# A nanobody against 7,8-dihydroneopterin aldolase

Our target is 7,8-dihydroneopterin aldolase from Bacteroidota: MLTVHLEDLVFHAHHGVYSGESAVGNSFQVSLSVSYDEENIKLNDLQNVINYEELYNIVKKRMAIPMPLLEEVAESIIRKIRHEYAKIKKVSITILKLNAPIEGIHGKVGITLTKKFD

The starting nanobody, numbered sequentially along its chain: QVQLQESGGGLVQPGGSLRLSCIASGRTDGIFIGGWFRQVPGKERTFVSGILLYAPIRYYVNSVKGRFTISRDRAKNTVYLQMNSLKPEDTAVYYCAAFVPVTDQTYWGQGTQVTVSS

Co-folded model of the target and the binder:
């Protein structure tokens, strides 16, 4: 099983349920991993099996669509990736809000959604 | 045209760590993909990890996922493999590889021995 990682992508987006938060926007850090079965992996085939530019564009486009819950954004991204790549066995996405507007919190706050497919 | 030199191998106890380095020299401007393979005597060389040099995309086989981290320093023409939580089954000769898409050529280093035993 081979896993492709896109790590620590940063986007400015307008997700959230609070009108002030969604209007101003926030910075989000997205990490994506996609796993599939592959044998006899060759270096020259890595970028041709799953198009990393398509993966990045899926994330970028979905992050640009405001949604009240990060789980909805994550589900939307996973569904699109599965639609585009039927051979995928597992997708995991982590979306973290940077500098969460919660007094006393100095870390990243967000979700991880993982889906496995037969 | 492209020469690769590995370093950082050695003997380590189970659970230990090693960091492999691969320095590229010669006509390095065409290298788009760097990677690591490993070989146990009597078996074929197998893929371990890969990285795109111009995108934040990394690849891992499942057996090393979460334990190994591939990274790059483009200014130094160097690719690294941080190997943590080493197991006896990680014992092998580790080879650096570089792929140049324009010429469809894969270049190989000479290999560095990694031995994990008590």
């Amino acid at each position: 099983m081979l896993t492709v990682h896109l790590e620590d992508l940063v986007f400015h987006a307008h997700h959230g349920v609070y009108s002030g938060e969604s209007a101003v926007g926030n910075s989000f850090q997205v990490s994506l991993s996609v796993s599939y079965d592959e044998e006899n992996i060759k270096l020259n085939d890595l970028q041709n099996v799953i198009n990393y530019e398509e993966l990045y564009n899926i994330v970028k486009k979905r992050m640009a669509i405001p949604m009240p819950l990060l789980e909805e954004v994550a589900e939307s991204i996973i569904r699109k990736i599965r639609h585009e790549y039927a051979k995928i066995k597992k997708v995991s996405i982590t979306i973290l809000k940077l500098n969460a507007p919660i007094e006393g919190i100095h870390g990243k706050v967000g979700i991880t959604l993982t889906k496995k497919f037969d | 045209q492209v020469q690769l030199q590995e370093s950082g191998g050695g003997l380590v106890q189970p659970g230990g760590s090693l960091r492999l380095s691969c320095i590229a020299s010669g006509r390095t401007d065409g290298i788009f993909i760097g990677g690591w393979f490993r070989q146990v005597p009597g078996k074929e060389r197998t893929f371990v990890s890969g990285i795109l040099l111009y995108a934040p995309i990394r690849y891992y086989v499942n057996s090393v996922k979460g334990r190994f981290t591939i990274s790059r320093d483009r200014a130094k023409n160097t690719v690294y493999l941080q190997m943590n939580s080493l197991k006896p089954e990680d014992t092998a000769v580790y080879y650096c590889a570089a792929f140049v898409p324009v010429t469809d050529q894969t270049y190989w280093g000479q290999g560095t021995q990694v031995t994990v035993s008590s």

Every structure and binding outcome here is a model's prediction, and none comes from an assay.

## CDR2 and the loops around it

We begin with the binder mutations G50L and F99Y. In CDR2, G50 grazes target L46, while F99 in CDR3 rests against target L43 and N44. Predicted affinity decreases sharply. The model cannot place this nanobody reliably; perhaps leucine needs room that glycine never did.

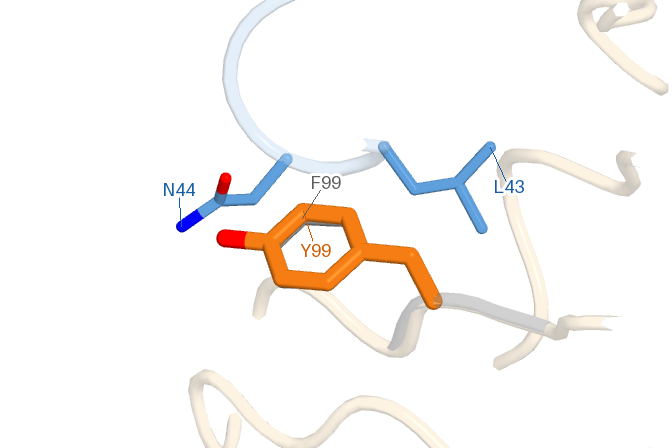
F99Y overlaid on the earlier pose beside target L43 and N44, with the old side chain gray, the new one orange and target residues blue. In every panel, a dashed line is a polar contact in that particular model; only those that persist from model to model count as bonds in the text.

Next come R58K and Y59N, both in CDR2. Binder R58 makes a backbone hydrogen bond with target H5 and a salt bridge with E7; binder Y59 lies against target L2, V4 and L46. Predicted binding is greatly reduced, with no dependable pose. Lysine keeps the charge, but asparagine may cover that hydrophobic patch poorly.

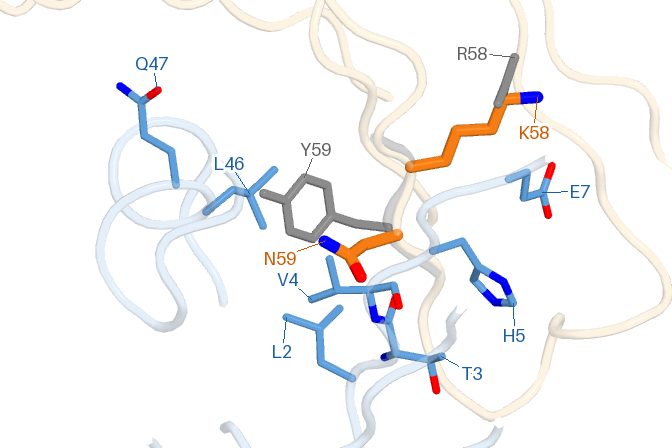
Y59N and R58K overlaid on the earlier pose, near target L2, V4, H5, E7 and L46.

G34H changes a CDR1 glycine that brushes target L43, and Y59L replaces the same tyrosine. The pair is predicted to be very damaging. Its placement is uncertain, so we cannot separate possible crowding by histidine from the loss of the tyrosine ring.

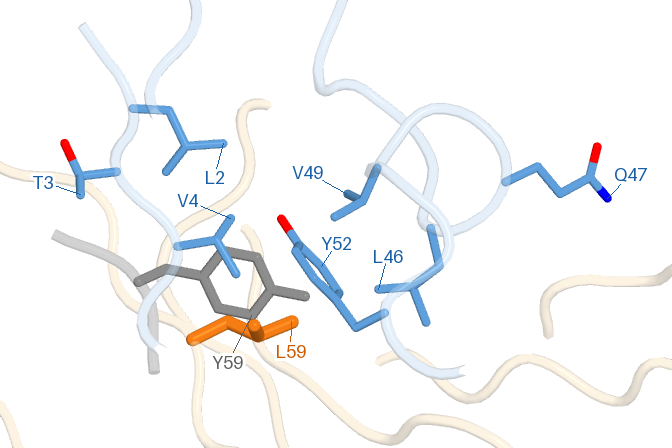
Y59L with target L2, V4 and L46.

Now take I57V, F99W and D104N. Binder I57 contacts target L6 and Y52, F99 meets target L43 and N44, and D104 just reaches N44. Predicted affinity increases greatly, and this becomes the current lead, with all three mutations carried forward. The new residues keep the same partners. Tryptophan may cover target L43 more fully, but no design isolates its contribution.

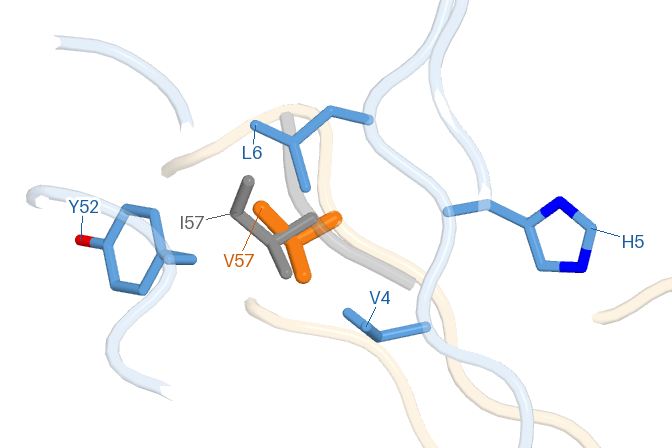
I57V with target V4, H5, L6 and Y52.

I33Y and G34D alter CDR1, where I33 sits against target L43 and G34 skims it. This design is far inferior by the score, and its pose is unresolved. A bulky ring and a charge may suit the surroundings of a leucine poorly.

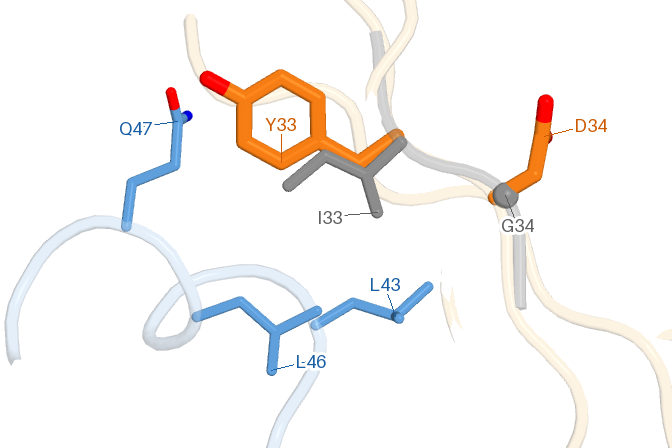
I33Y and G34D overlaid on the earlier pose, near target L43, L46 and Q47.

Consider F32H with Y59S. Binder F32 lightly touches target Q47 and Y52, and Y59 covers the target's hydrophobic patch. The design is predicted to bind much more weakly. H32 has no persistent contact, and S59 only grazes target L2, T3, V4 and L46, suggesting that serine is too small to fill the space.

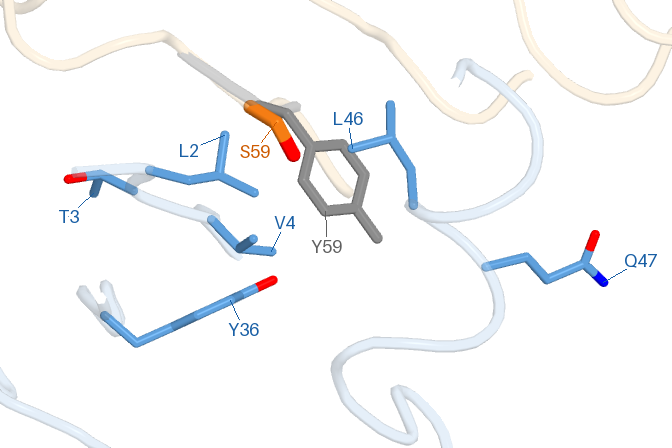
Y59S with target L2, T3, V4 and L46.

I33Q and R58Y replace the binder residues facing target L43 and E7, respectively. Predicted binding is strongly reduced. No trustworthy complex emerges, plausibly because one mutation makes a hydrophobic contact polar and the other removes the charge needed for the salt bridge.

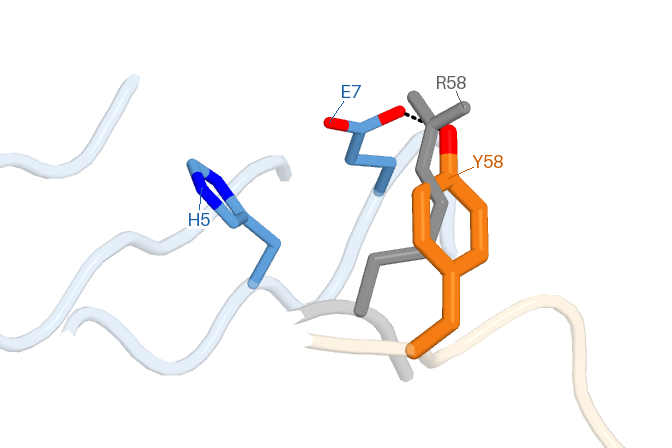
R58Y with target H5 and E7.

A55V and Y59V put two valines in CDR2, where A55 contacts target Y52 and Y59 spans target L2, V4 and L46. Predicted affinity decreases, though less steeply than with the earlier changes at 59. V55 still meets target Y52, and V59 keeps target V4 and L46 but loses L2. Elsewhere, binder N62 gains a hydrogen bond to target T3, and W99 reaches target Q47. These gains apparently cannot offset the thinner coverage.

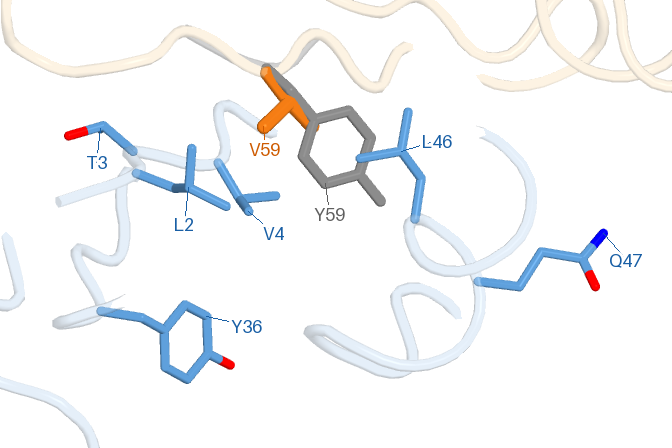
Y59V with target L2, V4 and L46.

I33L, R58M and Y59S together change the binder's contacts with target L43, E7 and the patch around V4. By the score, the result is far inferior to the current lead. The model finds no convincing arrangement; losing both the charge and the ring is a plausible cause.

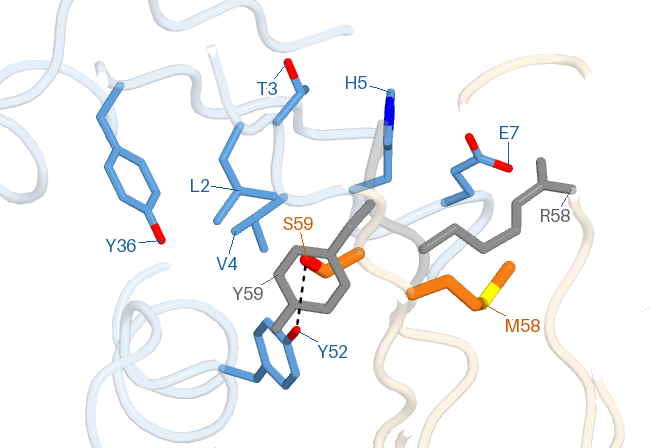
Y59S and R58M with target L2, V4, H5 and E7.

## The contacts with target L43 and E7

We turn to I33T, P56Y and A97T. Binder I33 and A97 both contact target L43, while P56 in CDR2 forms a backbone hydrogen bond with target E7. The combination is predicted to be severely damaging and leaves the pose uncertain. The threonines bring hydroxyls toward a leucine, and losing proline could loosen CDR2.

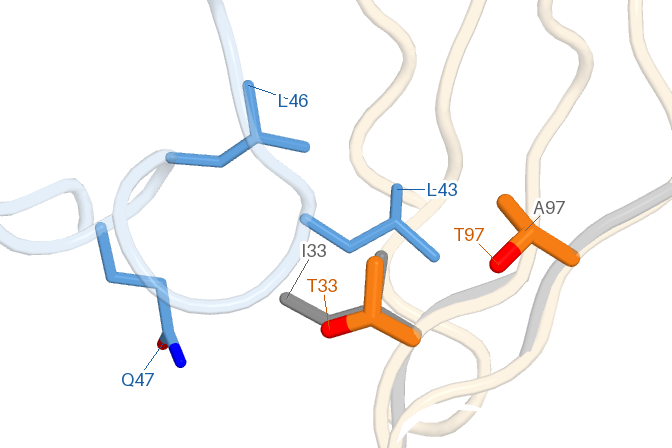
I33T and A97T overlaid on the earlier pose, near target L43, L46 and Q47.

I33L and P56A revisit those contacts with target L43 and E7 using nonpolar replacements. Predicted affinity falls steeply, without a reliable pose. Since no polarity is added, the shape of isoleucine or the rigidity of proline may matter.

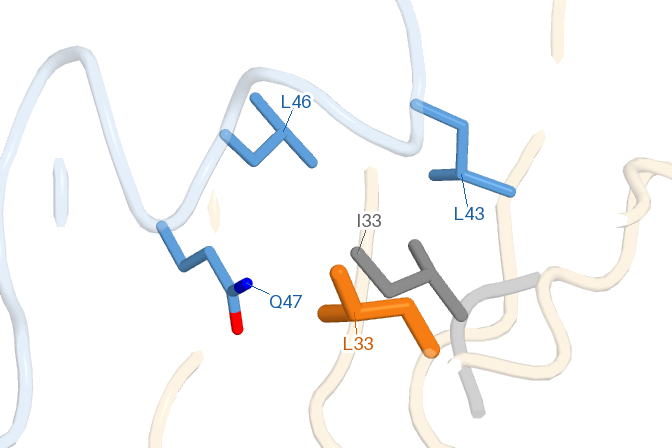
I33L with target L43, L46 and Q47.

P56Y now accompanies A98M, which lengthens a CDR3 residue at the fringe of target L43. The model predicts much weaker binding and cannot settle on a placement. Proline may again be needed to position the backbone against target E7, although methionine could also crowd the site.

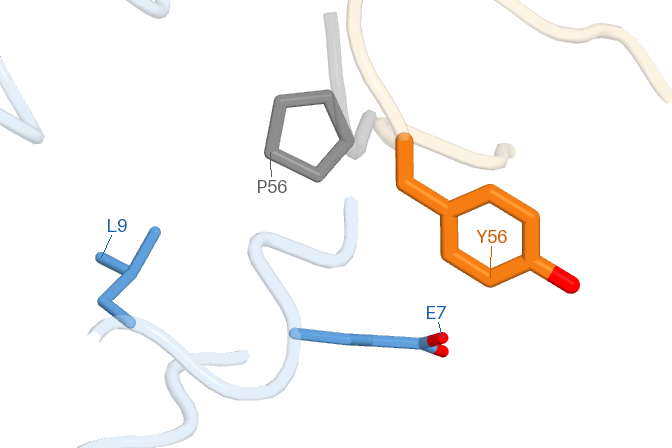
P56Y overlaid on the earlier pose, near target E7 and L9.

I33Y and G34F put aromatic rings at the two CDR1 positions beside target L43. Predicted binding is heavily reduced, and the docking is undetermined. Phenylalanine is uncharged, so bulk is the likelier problem here.

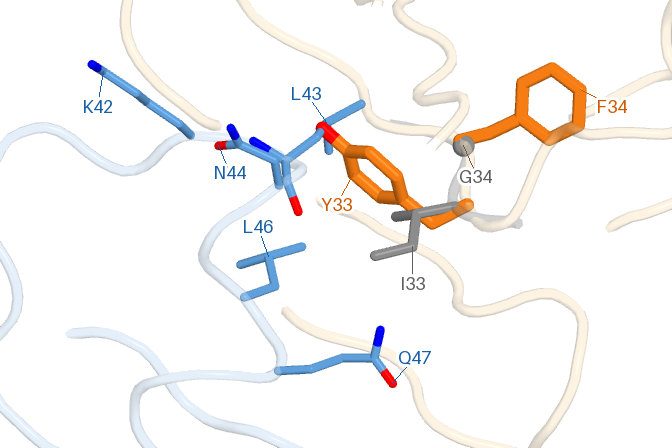
I33Y and G34F overlaid on the earlier pose, near target L43, N44, L46 and Q47.

R58Y, Y59H and W99Y replace the binder's partners for target E7, the V4 patch, and L43 with N44. This design ranks far below the current lead. With no credible pose to inspect, we can only suspect the lost charge and the smaller rings at 59 and 99.

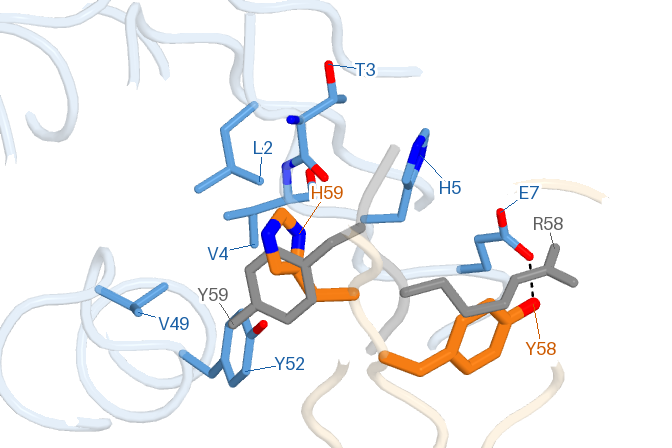
Y59H and R58Y with target L2, V4, H5 and E7.

## Around target Y52, Q47 and N44

Here are F32D and L52V. Binder F32 brushes target Q47 and Y52, and binder L52 in CDR2 leans on that same tyrosine. Predicted binding is improved, so both mutations enter the current lead. D32 makes no lasting contact, V52 retains target Y52, and binder framework residue F47 gains target L43. The smaller side chains may let the nanobody settle more snugly.

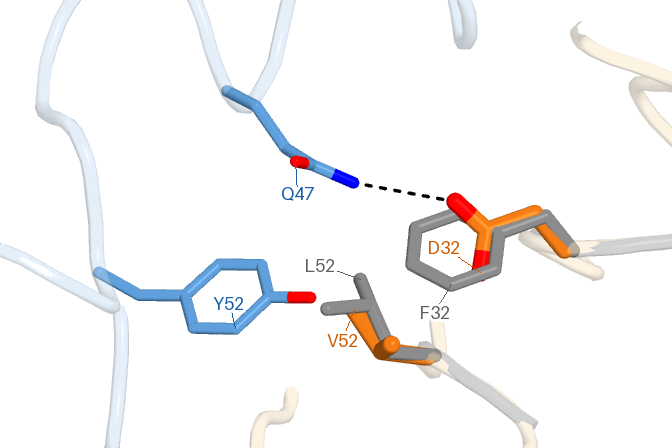
L52V and F32D with target Q47 and Y52.

P101K and T106V are both in CDR3. P101 has no consistent target partner, and T106 only skims target L43. The pair is predicted to be advantageous and joins the current lead. K101 grazes target Q47 and V106 nestles against target N44, while the contact of binder F47 with target L43 and a hydrogen bond from binder N104 to target N44 disappear. Closer packing by valine may help, but we cannot divide the credit.

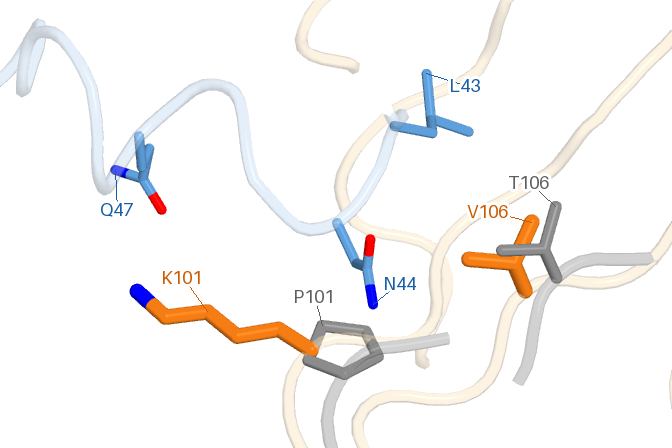
T106V and P101K with target L43, N44 and Q47.

D32Y and V100T change two binder residues that lack stable target contacts. Predicted affinity decreases markedly, and the pose becomes unreliable. The contacts do not explain this; loop shape might be involved.

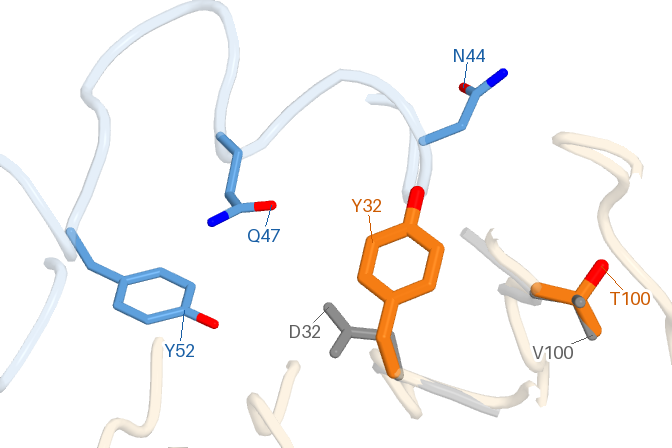
D32Y and V100T overlaid on the earlier pose, near target N44, Q47 and Y52.

Y59F removes the hydroxyl from the binder ring over target L2, V4 and L46, while N104Y replaces a residue grazing target N44. The design is predicted to bind far more weakly. F59 keeps target V4 and L46 but loses L2, Y104 finds no regular partner, and binder W99 gains target Q47. The hydroxyl may help seat the ring, though either mutation could be responsible.

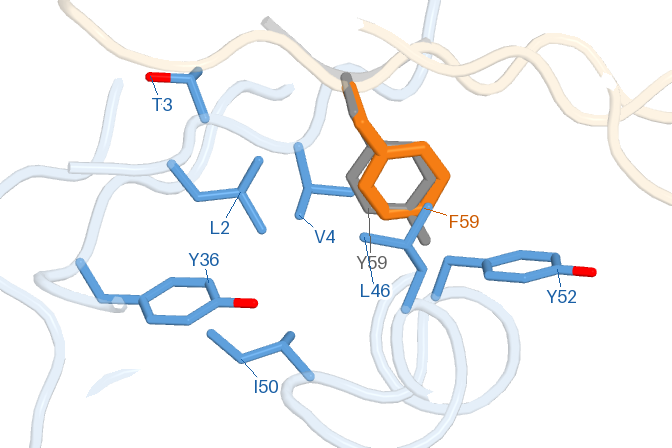
Y59F with target L2, V4 and L46.

G35S in CDR1 and A97M in CDR3 enlarge two small residues that lightly touch target L43. Predicted binding is greatly reduced, with no well-defined complex. There may be too little room around that leucine.

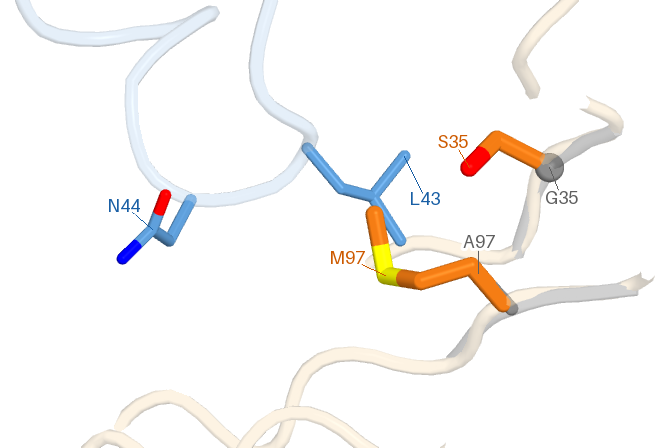
A97M and G35S overlaid on the earlier pose, near target L43 and N44.

## What this target asks of a binder

The best design carries F32D, L52V, I57V, F99W, P101K, D104N and T106V. It is far superior to the start by the score, and its interface is confidently predicted.

Its sequence is: QVQLQESGGGLVQPGGSLRLSCIASGRTDGIDIGGWFRQVPGKERTFVSGIVLYAPVRYYVNSVKGRFTISRDRAKNTVYLQMNSLKPEDTAVYYCAAWVKVTNQVYWGQGTQVTVSS

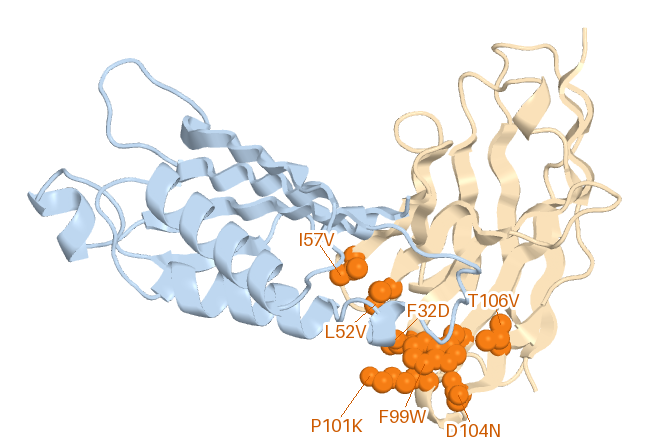
The whole final complex, with the target pale blue, the binder pale orange and side chains that differ from the start as orange spheres.

The predictions favor a binder that runs along the target's N-terminal segment, with backbone hydrogen bonds from binder P56, R58, Y60 and N62 to target E7, H5, T3 and M1, respectively. They favor keeping proline at 56, arginine at 58 for the salt bridge to target E7, and tyrosine at 59 over target L2, V4 and L46. The binder's framework adds F47 against target L2, I41 and L46, and K65 hydrogen-bonded to target T3.

Target L43 is best served in these models by hydrophobic side chains: binder I33, F37 and W99, with W99 and V106 also meeting target N44. Compact valines at binder positions 52 and 57 suffice against target Y52.

The predictions argue against replacing binder I33, P56, R58 or Y59, and against enlarging binder G34, G35, G50, A97 or A98. Because every design combines mutations, each of these preferences remains an inference about the individual position.